# Editing a minibinder against a Flaviflexus DUF3263 protein

The target is a DUF3263 domain-containing protein from Flaviflexus.

Target sequence: MFPVESKKRELSSEDLAVLELEETWQETYATKVEAIRATFGWSSAKYHIRLNRLLDEAAAIYAKPVTVSRLRRLREARTAERGGAGSDPVG

Starting binder: MRRVTRREYRRIVRQAEREQRRIVRQYVREEAPGMSPRARRRYQRYLDDALREMIGDLIAEFVHKAAAQ

Backbone model:
């Protein structure tokens, strides 16, 4: 199954930068919140909303398949944990 | 960089949870000012999923700040 217009493979430069930050933020920043603020000037909410949408885009998979697959698995793992959210989340 | 105690960590988690709720409320206010109740609930459910990882990021930031003092 492919889009009607096939070969629409481009991400915006901002979208690509989001995926790149997910690969590299630890090289320069102590925390991801700091990295997001320094790179985009965005709130963490805007960043994560943008990222979550990207993980469902075919263009993102084509651009960075290993990274998108890893992030999708993390998202699935978080969803599986939500059943325990009624208790104290402190480890 | 010092280690954070378990008691400090628990306080940090509560702080991060409050901060996340504040951030989400502000974002919904900006994005859904006139939304129907049904549309707002659907949007908030989407935001809950999309922002699930944000709490971990906030906790890590607050732990880092506490350890740097």
């Amino acid at each position: 199954m492919f889009p009607v217009e096939s070969k629409k493979r481009e991400l915006s430069s901002e979208d690509l930068a989001v995926l790149e930050l997910e690969e590299t933020w630890q090289e320069t920043y102590a925390t991801k919140v700091e990295a997001i603020r320094a790179t985009f000037g965005w709130s963490s909410a805007k960043y994560h909303i943008r990222l979550n949408r990207l993980l469902d885009e075919a263009a993102a998979i084509y651009a960075k398949p290993v990274t998108v697959s890893r992030l999708r698995r993390l998202r699935e793992a978080r969803t599986a944990e939500r059943g325990g959210a009624g208790s104290d989340p402190v480890g | 960089m010092r280690r954070v105690t378990r008691r400090e960590y628990r306080r940090i988690v509560r702080q991060a949870e409050r901060e996340q709720r504040r951030i989400v409320r502000q974002y919904v206010r900006e994005e859904a000012p006139g939304m129907s109740p049904r549309a707002r609930r659907r949007y908030q459910r989407y935001l809950d999923d999309a922002l699930r990882e944000m709490i971990g990021d906030l906790i890590a930031e607050f732990v880092h700040k506490a350890a740097a003092q």

All structures and binding outcomes here are computed from modelled interfaces, not measured.

## 1. E to V at position 53

The starting binder is our first reference. Its E53, in helix 2, rests against target R78. Does a valine mutant retain, exceed or fall short of the reference's binding?

Result: It is predicted to retain it, and the reference stays. The mutant cannot be placed reliably, so contacts offer no explanation.

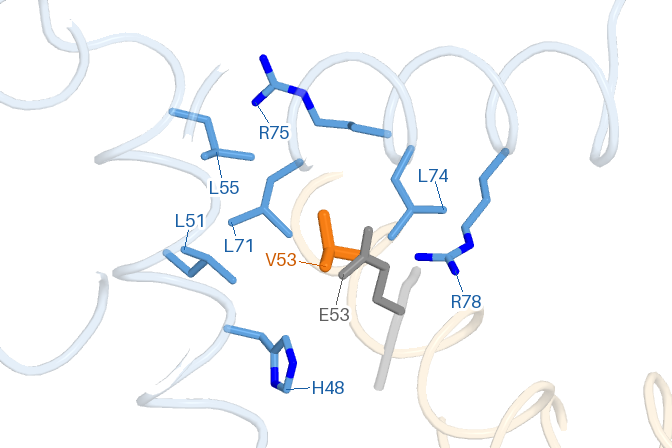
E to V at position 53, with the old side chain gray, the new one orange, and target residues, including H48 and R78, blue. Here and below, any dashes link polar atoms that lie close in one sampled model; the text goes by what most predictions agree on, which may be fewer bonds.

## 2. M to I at position 54

Binder M54, in helix 2, lies against target S44, A45 and H48. What does isoleucine do to the interaction?

Result: It loosens the predicted interaction and is dropped. The pose is uncertain, but a shorter, branched side chain may lack methionine's reach.

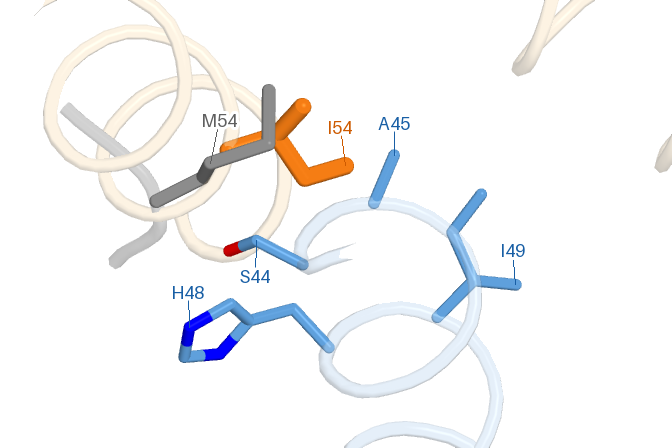
M to I at position 54, with target S44, A45, H48 and I49.

## 3. L to H at position 58

Binder L58, in helix 2, just grazes target V33. Is histidine harmful or helpful to the complex?

Result: Harmful, by prediction, so leucine stays. No dependable pose emerges; perhaps a polar ring suits this spot less than a hydrophobic side chain.

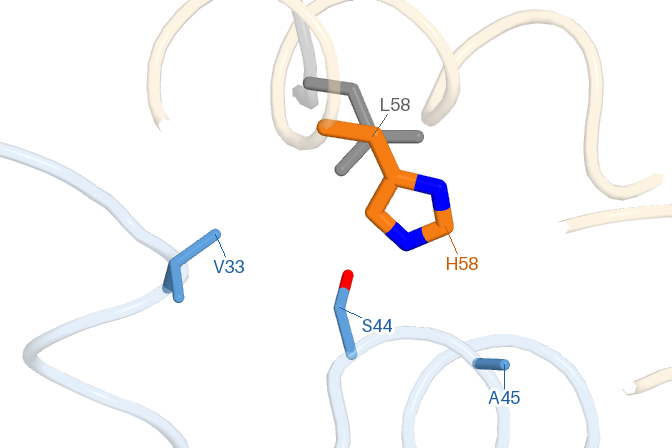
L to H at position 58, with target V33, S44 and A45.

## 4. E to Q at position 53

Glutamine removes the charge of binder E53, which touches target R78. Is binding lower or higher?

Result: Neither; predicted binding is essentially the same, and the reference stands. Q53 only brushes target H48, L51, L71, L74 and R78. The negative charge appears dispensable.

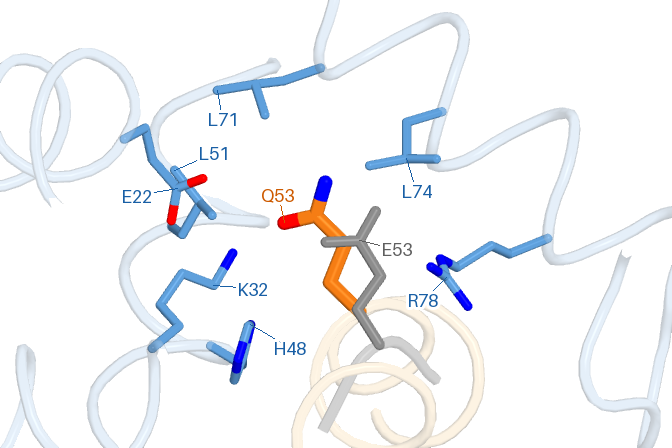
E to Q at position 53, with target H48, L51, L71, L74 and R78.

## 5. E to P at position 53

What happens to binding when proline replaces binder E53 beside target R78?

Result: Predicted binding improves, and this mutant becomes the reference. P53 still meets target R78, but the pose shifts and binder A50 leaves target N52. Proline often distorts helices, so the gain may come from a backbone change that valine and glutamine do not supply.

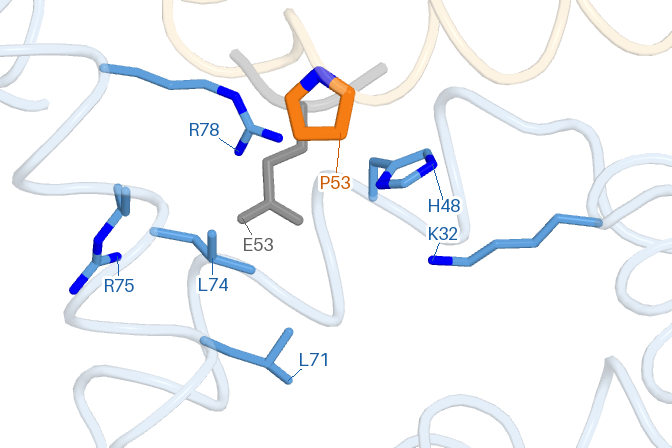
E to P at position 53, with target H48, L74, R75 and R78.

## 6. E to H at position 61

Binder E61, in helix 2, hydrogen-bonds to target T31 and touches V33. What happens to affinity when histidine is introduced?

Result: Predicted affinity rises sharply, giving a new reference. H61 keeps the hydrogen bond and fits against target T31, V33 and E34. Elsewhere, binder E31 gains a salt bridge to target K46, and binder M54 trades target S44 and A45 for R78. The ring probably packs better while avoiding a negative charge beside target E34.

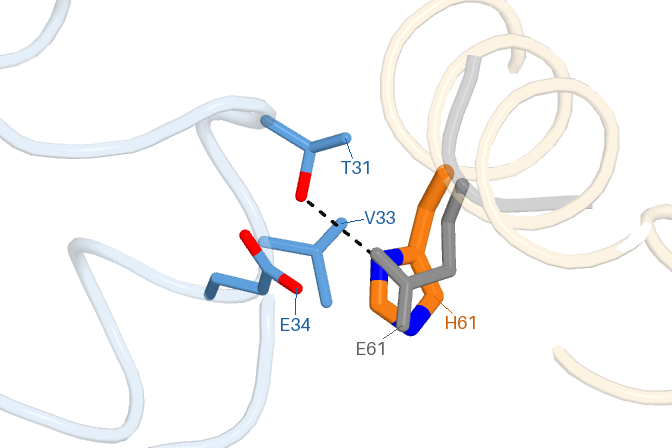
E to H at position 61, with target T31, V33 and E34.

## 7. M to G at position 54

Binder M54 now contacts target H48 and R78. Does a glycine mutant match, exceed or fall short of the reference?

Result: It falls far short in predicted binding and is discarded. G54 scarcely reaches target S44 and H48, and binder E31 loses its bridge to target K46. Removing the side chain likely costs both packing and helix stability.

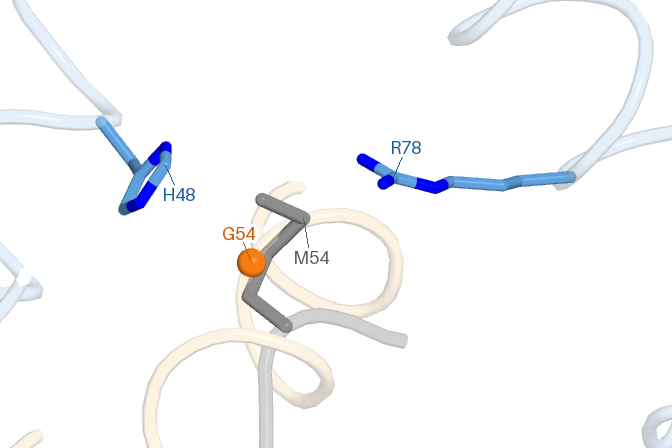
M to G at position 54, with target H48 and R78.

## 8. R to L at position 52

Binder R52, in helix 2, lies against target R82, although both are positive. What does leucine do to the interaction?

Result: It greatly loosens the modelled interaction, so arginine stays. L52 contacts target R78, T79 and R82, and binder M54 regains target S44 and A45. However, binder E31, L51 and P53 lose target K46, A45 and R78, respectively. Those losses may outweigh any relief from repulsion.

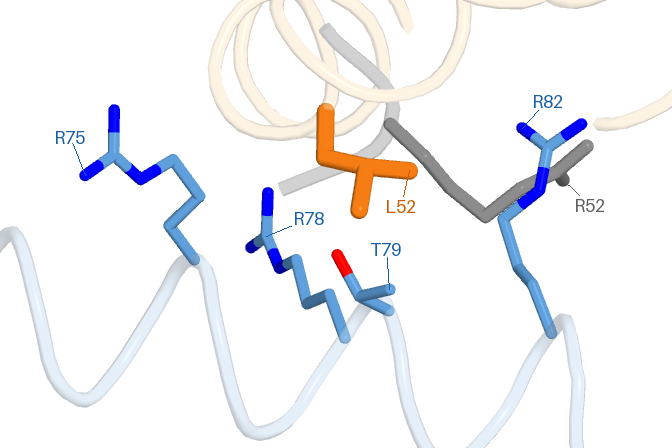
R to L at position 52, with the old binder overlaid on the new pose and target R75, R78, T79 and R82 shown.

## 9. M to V at position 1 and H to E at position 61

Binder M1, in a loop, has no lasting target contact, while H61 engages target T31, V33 and E34. Are valine and glutamate together harmful or helpful?

Result: Very harmful in the prediction, and neither is kept. V1 also lacks a lasting contact. E61 keeps target T31 and V33 and forms a salt bridge with R37, but loses E34. Binder M54 swaps target R78 for S44 and A45, and binder E31 loses its bridge. Position 61 is the likely cause, since mutant 6 tests the opposite edit alone.

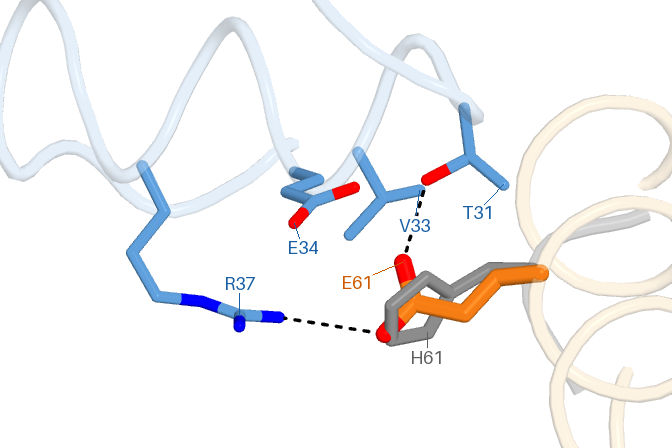
H to E at position 61, with target T31, V33, E34 and R37.

## 10. P to K at position 53

In the reference, binder P53 nestles against target R78 and R82. Is binding lower or higher with lysine?

Result: Predicted binding is much lower, so proline stays. The pose is unreliable, but lysine may both undo proline's backbone effect and repel the target's arginines.

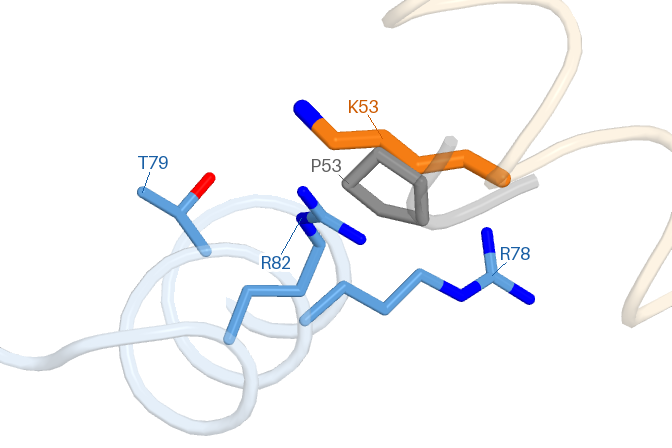
P to K at position 53, overlaid on the reference pose, with target R78, T79 and R82.

## 11. E to P at position 31 and D to A at position 57

Binder E31, in helix 1, pairs with target K46. Binder D57, in helix 2, touches target K32 and hydrogen-bonds to H48. What happens to binding with proline and alanine in their places?

Result: Predicted binding deteriorates severely, and both edits are dropped. There is no trustworthy pose. Lost polar contacts or a disturbed helix could be responsible, and the two edits cannot be separated.

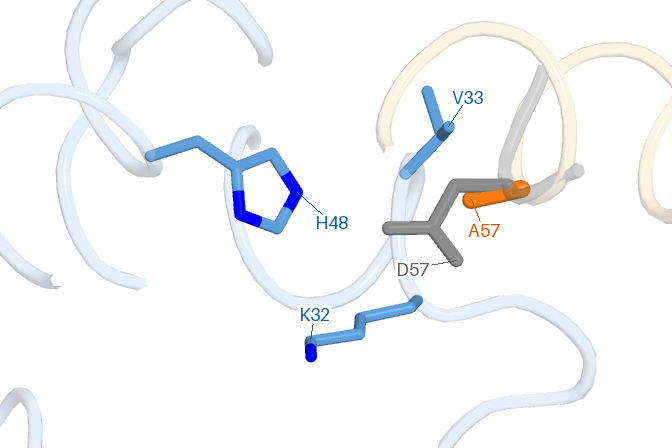
D to A at position 57, overlaid on the reference pose, with target K32, V33 and H48.

## 12. I to E at position 23 and M to H at position 54

Binder I23, in helix 1, covers target S43, S44 and A45, while binder M54 meets target H48 and R78. What happens to affinity with glutamate and histidine here?

Result: Computed affinity rises, and the double mutant becomes the reference. E23 touches target S43 and hydrogen-bonds to the backbone of S44 and A45, plausibly capping the start of that helix. H54 rests on target H48 and hydrogen-bonds to N52. Binder Y27 and Y43 gain hydrogen bonds to target R53, and binder L58 reaches target S44. Better polar pairing may explain the gain, but neither edit can be credited alone.

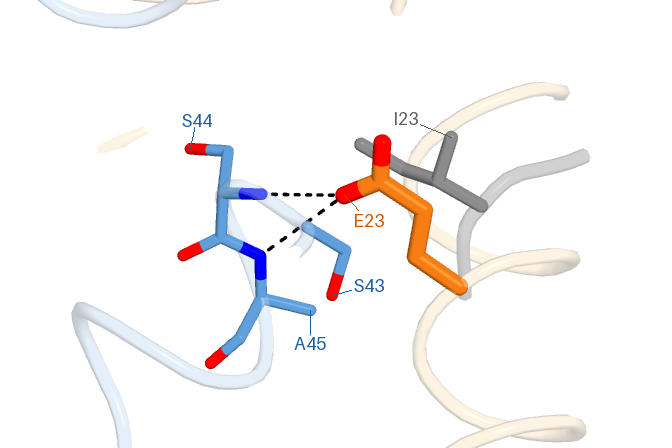
I to E at position 23, with target S43, S44 and A45.

## 13. E to Q at position 31 and A to Q at position 60

Binder E31 bridges to target K46, and binder A60, in helix 2, skims target T31. With glutamine at both, does the mutant retain, exceed or fall short of the reference's binding?

Result: It is predicted to retain it; the reference stands. Q31 only grazes target K46, and Q60 brushes target W25, A30 and T31. The salt bridge seems inessential, unless Q60 compensates.

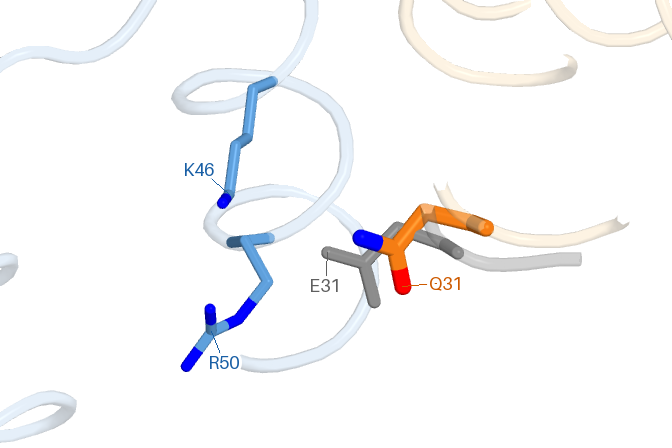
E to Q at position 31, with target K46 and R50.

## 14. Y to F at position 27

Binder Y27, in helix 1, leans on target K46 and I49 and hydrogen-bonds to R53. What does phenylalanine do to the interaction?

Result: Nothing notable; the predicted interaction holds, and tyrosine stays. F27 keeps the packing without the hydrogen bond, suggesting that the hydroxyl adds little.

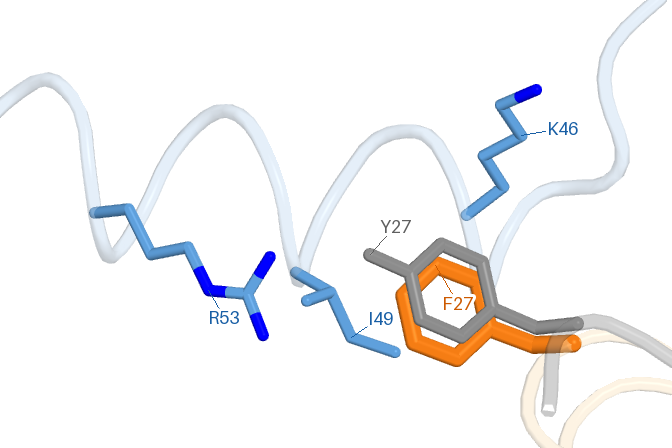
Y to F at position 27, with target K46, I49 and R53.

## 15. R to A at position 38 and A to D at position 39

Binder R38 and A39, in helix 2, make no persistent target contact. Are alanine and aspartate harmful or helpful?

Result: Neither; the prediction is roughly neutral, and the reference is unchanged. The new residues also stay off the interface, which probably explains the tolerance.

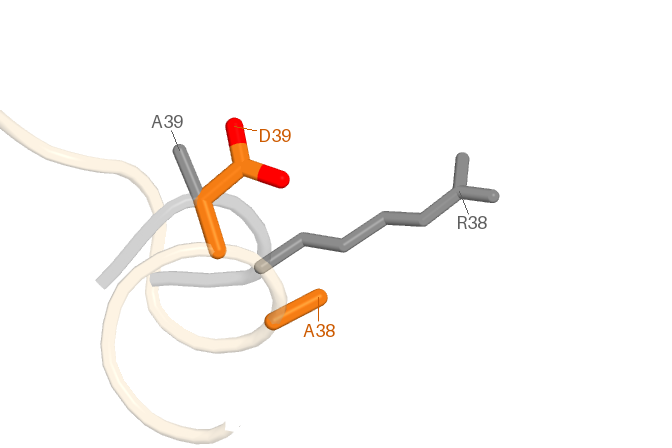
R to A at position 38 and A to D at position 39, with no target residue near enough to draw.

## 16. A to L at position 60

Binder A60 makes only glancing contact with target T31. Is binding lower or higher with leucine?

Result: Essentially the same by prediction, so alanine stays. L60 still just skims target T31, while binder H54 gains a hydrogen bond to target H48. Position 60 seems too peripheral for added bulk to matter.

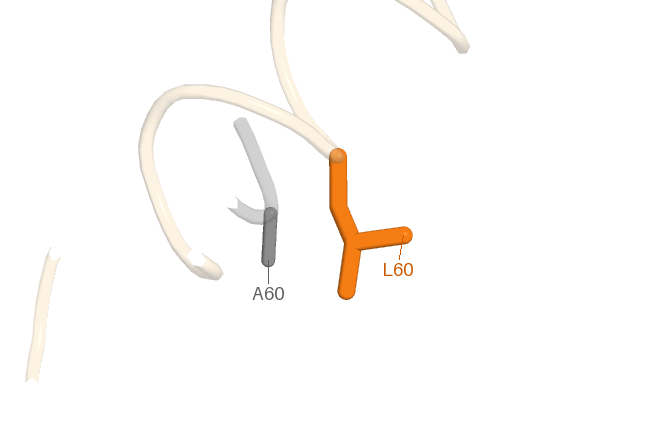
A to L at position 60, with no target residue near enough to draw.

## What the target wants

The best design is mutant 12, predicted to bind far better than the start. It carries E23, P53, H54 and H61.

Final binder: MRRVTRREYRRIVRQAEREQRREVRQYVREEAPGMSPRARRRYQRYLDDALRPHIGDLIAHFVHKAAAQ

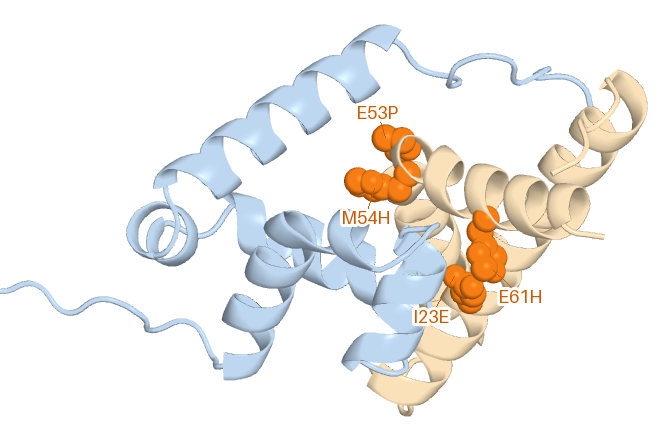
The final complex, with the target pale blue, the binder pale orange, and side chains that differ from the start as orange spheres.

Along binder helix 2, the predictions most clearly favor histidine at 61, against target T31, V33 and E34, and proline at 53, beside target R78. As a pair, they favor glutamate at 23, accepting target backbone hydrogen bonds, and histidine at 54, meeting target H48 and N52.

The favored design also sets an aromatic ring at 27 and leucines at 47 and 51 against target I49, aspartate at 57 against target H48, and histidine at 64 against target A30 and T31. Binder positions 47, 51 and 64 are supported by modelled contacts alone.

In the binder, the predictions disfavor glycine or isoleucine at 54, lysine at 53, leucine at 52, histidine at 58, glutamate at 61, and proline at 31 combined with alanine at 57. They favor keeping binder L58 and also R52, despite its positively charged neighbor on the target.